Side-chain changes in a nanobody against a nuclear transport factor 2 family protein

An aspartate in an alanine-rich loop is the most distinctive residue of this site, a negative charge among largely nonpolar neighbors. The target is a nuclear transport factor 2 family protein from Rhabdothermincola, possibly just one domain of it, and the binder is a nanobody. All structures and binding effects described here are computed, so however reasonable they look, they remain predictions.

Target sequence: MSGPDALARRAAQRYVDAVNDADGERLLALFDEHATLLHPTGRYEGHASIRRFYEEIVFAGRARLRPGRLVAEDRTAMLEFFATSPLADADAAPLRTLDVFTVDGNGAITELVVYYL

Starting nanobody: QVQLQESGGGLVQAGGSLRLSCAASGRTSSIFSMGWFRQAPGKEREFVATINWITGRTYYTDSVKGRFTISRDNAKNTVYLQMNSLKPDDTAVYYCAASKLAGFGIRNPDLYDYWGQGTQVTVSS

Folding the sequences together gives this model.
């Protein structure tokens, strides 16, 4: 029941909540100080860079994440997202992503990789 | 810090075709969507077409579906608008625009971060 996969699973769940609450301080607190976000738009290293990514893209776009399948093993969690925005047309299809979270022994996210379908 | 430059506008007779180009330069790695808007004299700027730079999904306003095709060339950081079967009602200044947002098919011009200066398309009858 408990173990490294539980830390990764909880980090992914807390991430969804922080993004959907648009709570930048709570979201950033989930990441290790030297964490890396790998996204098709770039590589974002450290809190300052990661903060700018979420503020300028995710929060400005008012992204809403509906989680899908979550699989966690060891210190890795893989979570599907169906992302929408109230700023998009009502008939716009959700963006579908797979987010891969890696955590350290304290459960802090050290790497987040985002893949788009 | 992103510059957009349109080209390819001009005068064409109804039924004709034009291909618009928009070259992006500067810090283009932050662009998530690129698209085209148009504005006729005395009217609001209206959405024409957009393409998600990452996934390649395209979105069109209804009045241009089947006649216009948006496409991209990632190696040249360029987006194109192929306009076929042109009508006088297509006469407008066409603006290239780019957005840092996640490519949700956004039609609202207020959500586009970067704009070109526009290129005139005139369709005569």
């Amino acid at each position: 029941m408990s173990g490294p996969d539980a830390l990764a699973r909880r980090a992914a769940q807390r991430y969804v909540d922080a993004v959907n609450d648009a709570d930048g301080e709570r979201l950033l607190a989930l990441f290790d100080e030297h964490a890396t976000l790998l996204h098709p738009t770039g590589r974002y290293e450290g809190h300052a860079s990661i903060r700018r990514f979420y503020e300028e893209i995710v929060f400005a776009g008012r992204a809403r994440l509906r989680p899908g399948r979550l699989v966690a093993e060891d210190r890795t969690a893989m979570l599907e997202f169906f992302a929408t925005s109230p700023l998009a047309d009502a008939d716009a299809a959700p963006l579908r992503t797979l987010d891969v979270f890696t955590v350290d022994g304290n459960g802090a996210i050290t790497e987040l990789v985002v893949y788009y379908l | 810090q992103v510059q957009l430059q349109e080209s390819g506008g001009g005068l064409v007779q109804a039924g004709g075709s034009l291909r618009l180009s928009c070259a992006a330069s500067g810090r283009t790695s932050s662009i998530f969507s690129m698209g085209w808007f148009r504005q006729a004299p005395g009217k609001e700027r209206e959405f024409v077409a957009t393409i998600n730079w990452i996934t390649g999904r395209t979105y069109y306003t209804d009045s241009v579906k089947g006649r216009f095709t948006i496409s991209r060339d990632n190696a040249k950081n360029t987006v194109y608008l192929q306009m076929n079967s042109l009508k006088p009602d297509d006469t407008a200044v066409y603006y290239c625009a780019a957005s840092k947002l996640a490519g949700f098919g956004i039609r609202n011009p207020d959500l586009y971060d970067y704009w070109g200066q526009g290129t005139q398309v005139t369709v005569s009858s």

Residues are numbered sequentially along each chain, with no antibody numbering scheme. Every mutation is in the nanobody, and each design is compared with the parent sequence, meaning the best one so far.

The first design changes lysine 100 to methionine and alanine 102 to valine, both in CDR3, and comes out behind in the prediction. In the parent, Lys100 forms a salt bridge with target Glu56, while Ala102 only grazes target Ile57 and Leu95. Methionine removes the charge and valine adds a branch near the backbone. Either could matter, but the variant cannot be placed reliably on the target.

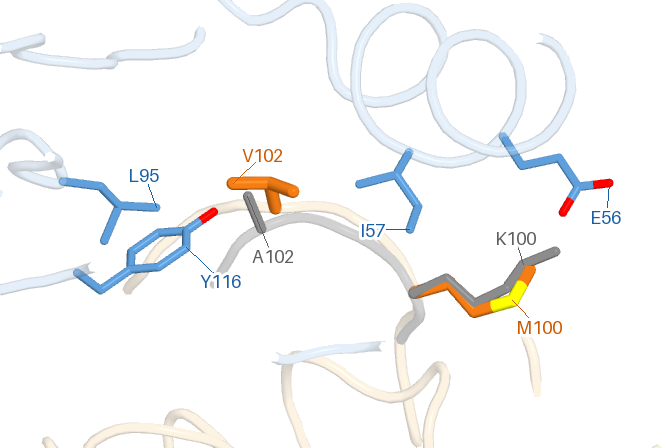
Lysine 100 to methionine and alanine 102 to valine, overlaid on the parent pose near target Glu56, Ile57 and Leu95, with old side chains gray, new ones orange and target residues blue. Throughout, dashed lines are the polar contacts of just the one model drawn; only those that persist from model to model count as bonds in the text.

Changing arginine 107 to histidine in CDR3 makes predicted affinity fall sharply. Arg107 lies against the loop aspartate, target Asp89, and forms a salt bridge with it. Histidine is shorter and mostly uncharged at neutral pH, so it probably cannot keep that pairing. No dependable pose emerges.

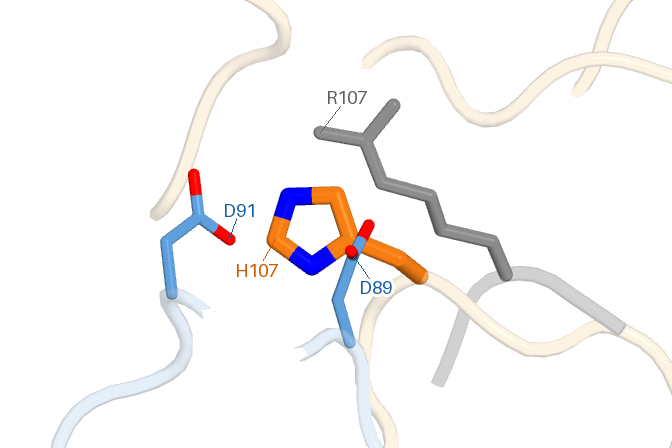
Arginine 107 to histidine beside target Asp89 and Asp91.

With arginine 57 to lysine in CDR2 and phenylalanine 104 to threonine in CDR3, the modelled interface deteriorates badly. Arg57 only brushes target Ala93, whereas Phe104 rests on target Ala83, Thr84, Ser85, Ala88 and Leu95. Trading that broad ring for a small polar group looks the more disruptive change, though the pair cannot be separated and the binding geometry is uncertain.

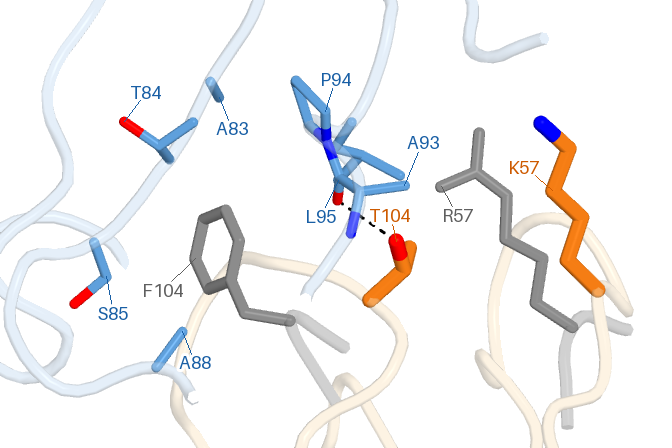
Arginine 57 to lysine and phenylalanine 104 to threonine near target Ser85, Ala88, Ala93 and Leu95.

Arginine 57 to leucine, paired with lysine 100 to arginine, comes out behind in the prediction. Leucine removes a charge near target Ala93, while arginine keeps the charge facing target Glu56 but changes its shape and reach. There is no trustworthy pose, and the parent's contacts do not explain the loss.

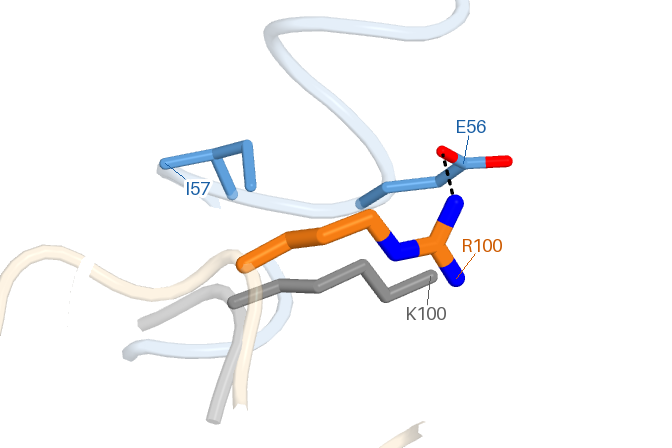
Lysine 100 to arginine near target Glu56 and Ile57.

Next is glycine 103 to alanine in CDR3, and predicted affinity rises substantially. The glycine just reaches target Leu95, and the alanine adds only light contact with target Gly61 and Ser85. More happens around it: binder Phe32 settles on Leu95, Arg57 on Ala93, and Tyr59 gains a hydrogen bond to Asp89. Meanwhile Phe32 leaves target Thr41, and Phe104 leaves Ala83 and Thr84. Alanine restricts the backbone more than glycine does, so it may steady CDR3 in a better-fitting shape. This becomes the parent sequence.

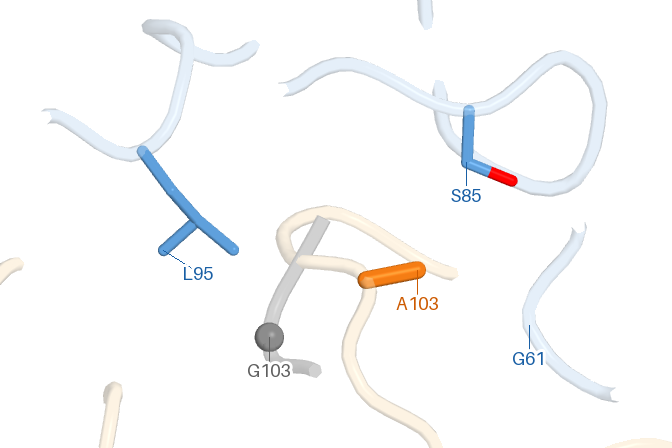
Glycine 103 to alanine near target Gly61, Ser85 and Leu95, with the old binder overlaid on the new pose.

Arginine 57 to isoleucine lands far behind in the prediction. In this parent, Arg57 lies on target Ala93 and hydrogen bonds to the backbone of target Pro94. An isoleucine side chain cannot donate that bond, which may matter in this particular arrangement of CDR2. The variant finds no convincing placement.

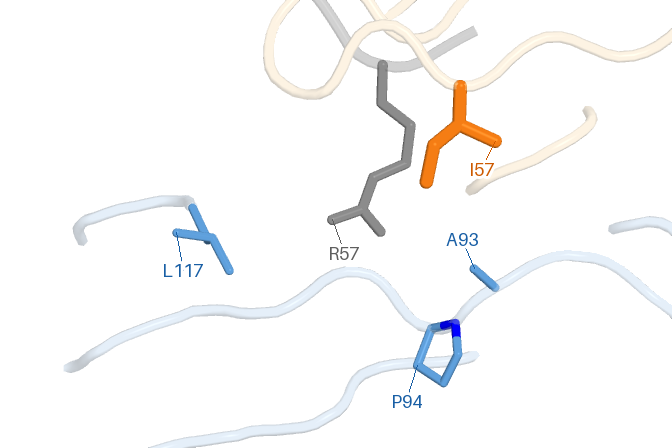
Arginine 57 to isoleucine near target Ala93 and Pro94.

Combining isoleucine 31 to leucine in CDR1 with leucine 111 to isoleucine in CDR3 brings a steep fall in predicted affinity. Ile31 hardly reaches target Thr41, while Leu111 sits against target Leu87. Both swaps keep size and hydrophobicity and only move a branch, so shape is the likely issue. With the pose unresolved, neither can be singled out.

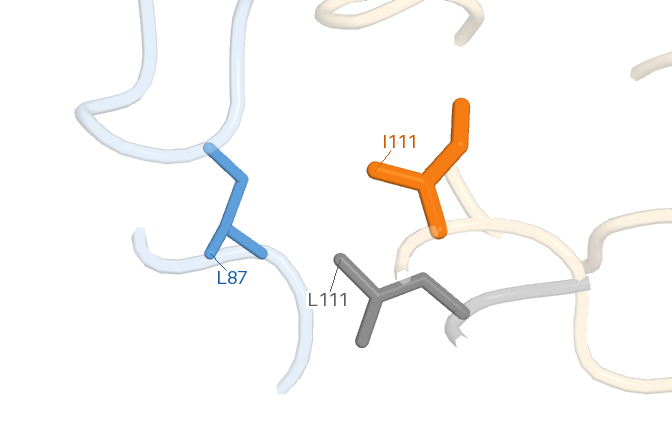
Leucine 111 to isoleucine beside target Leu87.

For isoleucine 54 to phenylalanine in CDR2, the modelled interface improves. The isoleucine covers target Pro40 and Tyr116, and the ring keeps both while extending to His39 and Thr41. A flat aromatic face plausibly suits this patch, since it can lie against proline and other rings. Elsewhere, binder Asn52 gains contact with target Leu95 and Lys100 with Ile57, while Arg57 eases away from Ala93. The mutation joins the parent sequence.

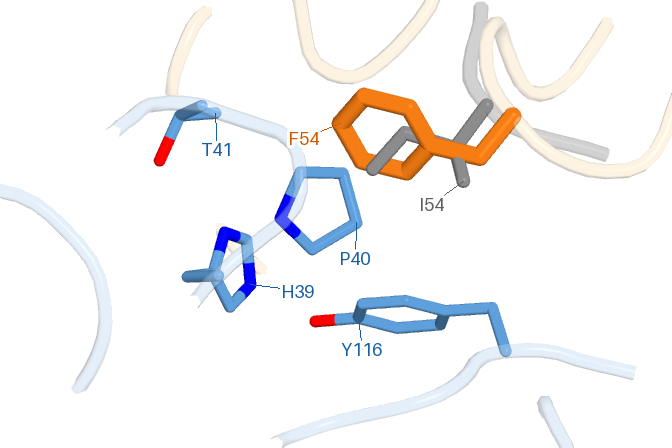
Isoleucine 54 to phenylalanine against target His39, Pro40, Thr41 and Tyr116.

Serine 29 to glutamine in CDR1, together with phenylalanine 54 to valine, comes out well behind in the prediction. Glutamine skims target Pro40 and Thr41 just as serine does. Valine keeps Pro40 and Tyr116 but gives up His39 and Thr41. Binder Phe32 picks up His39, and Asn52 loses Leu95. The reduced coverage at position 54 is a likely cause, although the glutamine may contribute.

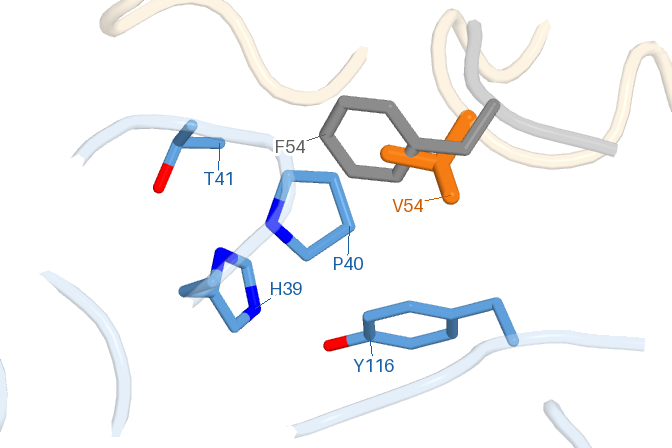
Phenylalanine 54 to valine near target His39, Pro40, Thr41 and Tyr116.

Predicted affinity falls with asparagine 52 to valine in CDR2 plus phenylalanine 104 to valine. Position 52 goes from resting on target Leu95 to scarcely meeting it. Phe104, which by now spans target Ala92 and Leu95, keeps only Leu95 as valine. Binder Arg57 regains Ala93, but Thr55, Lys100 and Ala102 lose their contacts with target Leu117, Ile57 and Val58, respectively. The pair seems to loosen the fit well beyond the mutated positions.

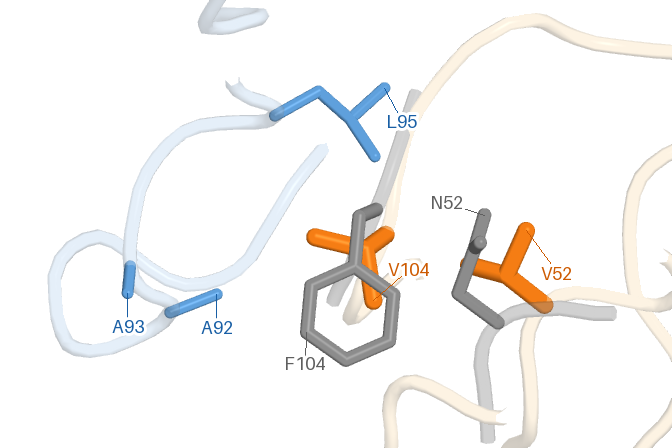
Asparagine 52 to valine and phenylalanine 104 to valine near target Ala92 and Leu95.

Leucine 111 to valine causes a large drop in predicted affinity. The leucine meets target Leu87, and the variant has no reliable pose. Valine, like the isoleucine tried earlier, branches right next to the backbone. That suggests the contact, or the CDR3 shape supporting it, depends on leucine's more distant branch.

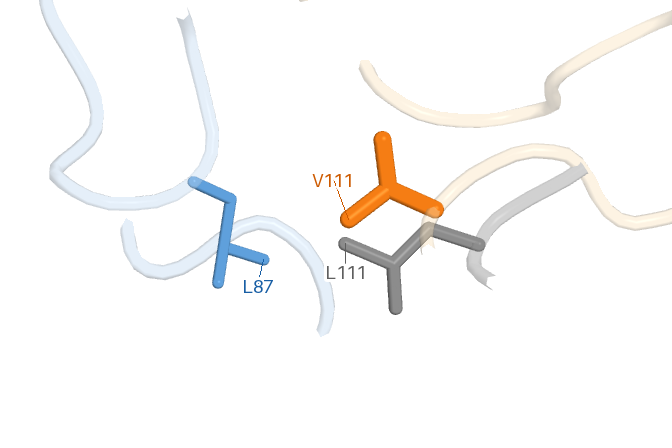
Leucine 111 to valine beside target Leu87.

Phenylalanine 32 to methionine in CDR1, combined with arginine 57 to isoleucine, comes out ahead in the prediction. Phe32 lies on target Leu95 and Tyr116, whereas the flexible methionine lies on His39 and Tyr116. Position 57 only grazes target Ala93 and Pro94, before and after. Binder Ile106 gains target Ala88, while Asn52 loses Leu95 and Phe54 loses His39. The same isoleucine fared poorly in an earlier parent, where Arg57 was more engaged, so its cost may depend on context. Neither mutation can take the credit alone, and both are carried forward.

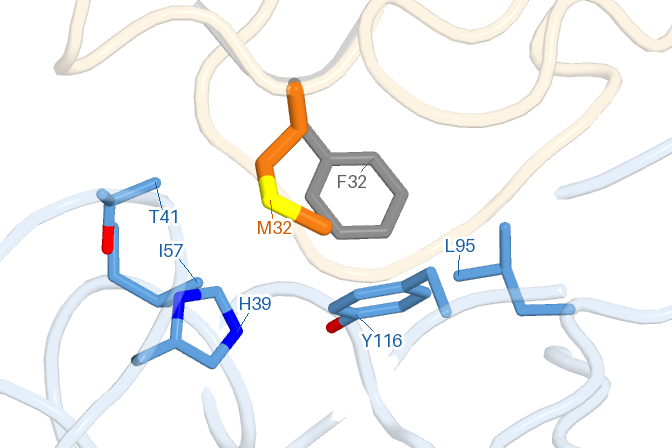
Phenylalanine 32 to methionine near target His39, Leu95 and Tyr116.

When the mutation is leucine 101 to valine in CDR3, the modelled interface deteriorates markedly. Both residues sit on Ala60 and Gly61 of the target helix, so the differences lie elsewhere. Binder Lys100 loses target Ile57, Ala102 loses Val58 and Phe104 loses Ala92. A new hydrogen bond from Tyr59 to target Asp91 and closer contact between Ala103 and Gly61 do not compensate. The shorter, branched valine may change how the whole loop sits.

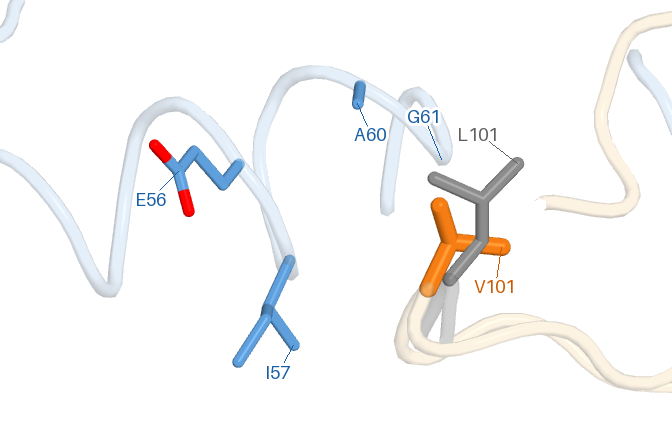
Leucine 101 to valine near target Ile57, Ala60 and Gly61.

Tyrosine 59 to arginine in CDR2 with phenylalanine 104 to leucine finishes far behind in the prediction. Tyr59 hydrogen bonds to target Asp89 and lies along Asp89, Asp91 and Ala92. Arginine might seem suited to those acids, yet it merely brushes Ala93. Leu104 leaves Ala92 for Ala93 and Pro94, keeps Leu95, and makes a backbone hydrogen bond with Ala93. The whole nanobody shifts: its Arg27 pairs with target Glu56, Leu101 moves from Ala60 toward Ser85 and Leu87, Met32 loses His39, and Lys100 loses Ile57. The new contacts appear to belong to a poorer overall fit.

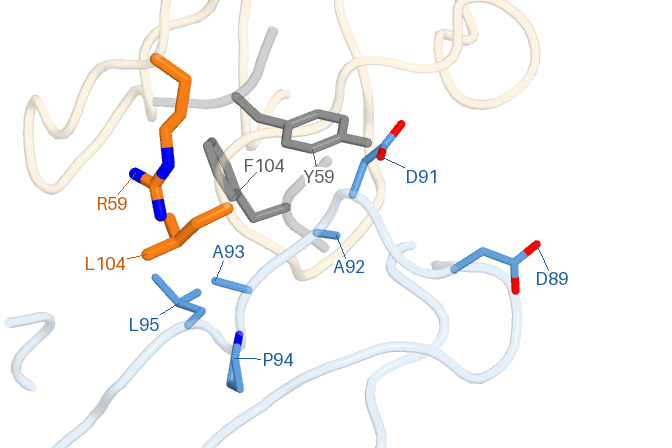
Tyrosine 59 to arginine and phenylalanine 104 to leucine along target Asp89, Asp91, Ala92, Ala93 and Leu95.

With tyrosine 59 to valine, predicted affinity falls a long way. Valine has neither a hydroxyl for target Asp89 nor a ring to cover Asp91 and Ala92, and the complex cannot be modelled with confidence. The acidic loop seems to need the tyrosine's combination of reach, flat surface and hydrogen bonding.

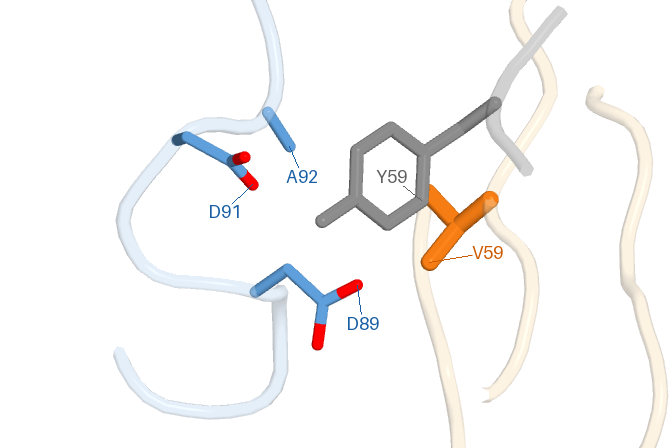
Tyrosine 59 to valine near target Asp89, Asp91 and Ala92.

Phenylalanine 104 to leucine, this time alone, makes the modelled interface deteriorate severely. Where the ring rests on target Ala92 and Leu95, leucine makes only glancing contact with Ala88, Ala92 and Ala93. Binder Lys100 and Ala102 also lose target Ile57, including the backbone hydrogen bond from Ala102. The ring probably helps hold CDR3 against the helix, a job that hydrophobicity alone does not do.

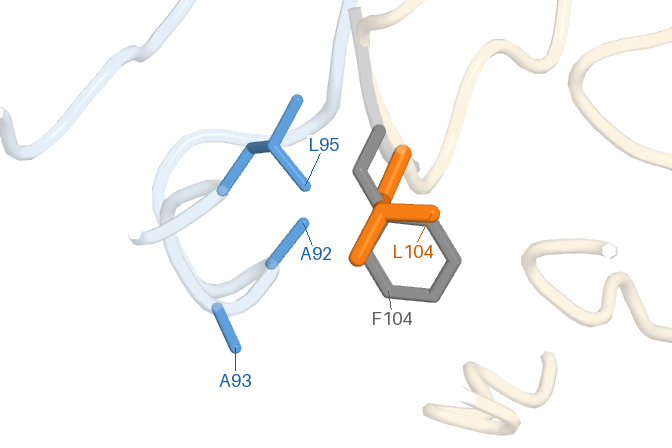
Phenylalanine 104 to leucine near target Ala92, Ala93 and Leu95.

Alanine 102 to leucine plus phenylalanine 104 to tryptophan comes out far behind in the prediction. Leu102 keeps the backbone bond to target Ile57 and the contacts with Ile57 and Val58, and adds Ala63. Trp104 keeps Leu95, loses Ala92 and forms a backbone bond with Asp89. Binder Ser29 gains a hydrogen bond to the backbone of target Thr41, and Lys100 pairs with Glu56 again. However, Tyr59 loses its bond to Asp89, and Thr55 leaves Tyr116 and Leu117. The added bulk in CDR3 may push CDR2 out of position.

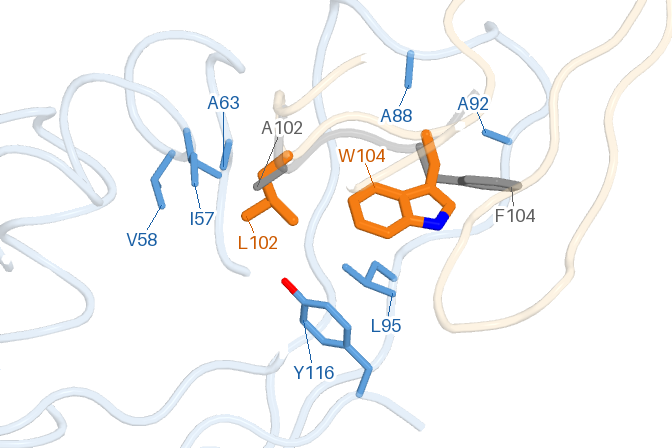
Alanine 102 to leucine and phenylalanine 104 to tryptophan near target Ile57, Val58, Ala63, Ala92 and Leu95.

Phenylalanine 54 to leucine sends predicted affinity steeply down. The ring covers target Pro40, Thr41 and Tyr116, and with leucine no credible pose is found. Isoleucine and valine also appear in poorer designs, which points to a preference for an aromatic face here.

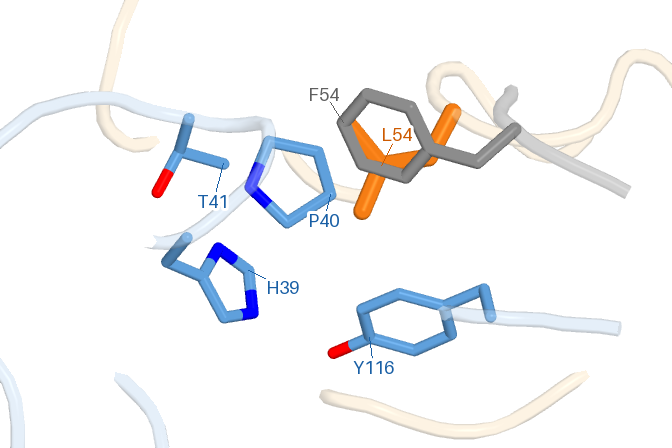
Phenylalanine 54 to leucine near target Pro40, Thr41 and Tyr116.

The best design overall carries glycine 103 to alanine, isoleucine 54 to phenylalanine, phenylalanine 32 to methionine and arginine 57 to isoleucine. It comes out far ahead of the start in the prediction, and its interface is modelled with confidence.

Final nanobody: QVQLQESGGGLVQAGGSLRLSCAASGRTSSIMSMGWFRQAPGKEREFVATINWFTGITYYTDSVKGRFTISRDNAKNTVYLQMNSLKPDDTAVYYCAASKLAAFGIRNPDLYDYWGQGTQVTVSS

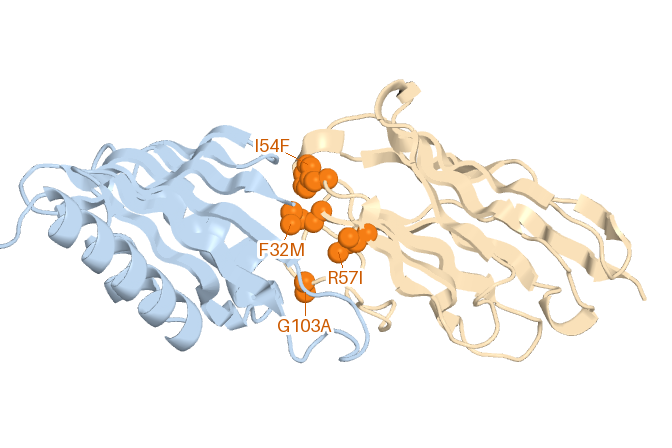
The final complex, with the target pale blue, the binder pale orange and the side chains that differ from the start as orange spheres.

At the target's acidic loop, the predictions favor a binder that surrounds Asp89, with a salt bridge from Arg107, a hydrogen bond from Tyr59 and a backbone bond from Gly105. Beside it they favor Leu111 on target Leu87, Ile106 on Ala88, and a phenylalanine at 104 across Ala92 and Leu95.

Along the target helix, they favor Leu101 on Ala60 and Gly61, a small Ala102 bonded to the backbone of Ile57, and alanine over glycine at 103. Lys100 ends up lying on Ile57, and the best design does without its original salt bridge to Glu56. On the patch formed by target His39, Pro40, Thr41 and Tyr116, they favor an aromatic ring at binder position 54, flanked by Met32 and Thr55. Met32 and Ile57 of the binder are supported only as a pair.

The predictions argue against replacing the rings at 54, 59 or 104 with aliphatic side chains, putting valine in place of leucine at 101 or 111, weakening the charge at 107, or enlarging 102 and 104 together. Even a conservative swap, or one that adds contacts, is disfavored when it unseats the neighboring residues.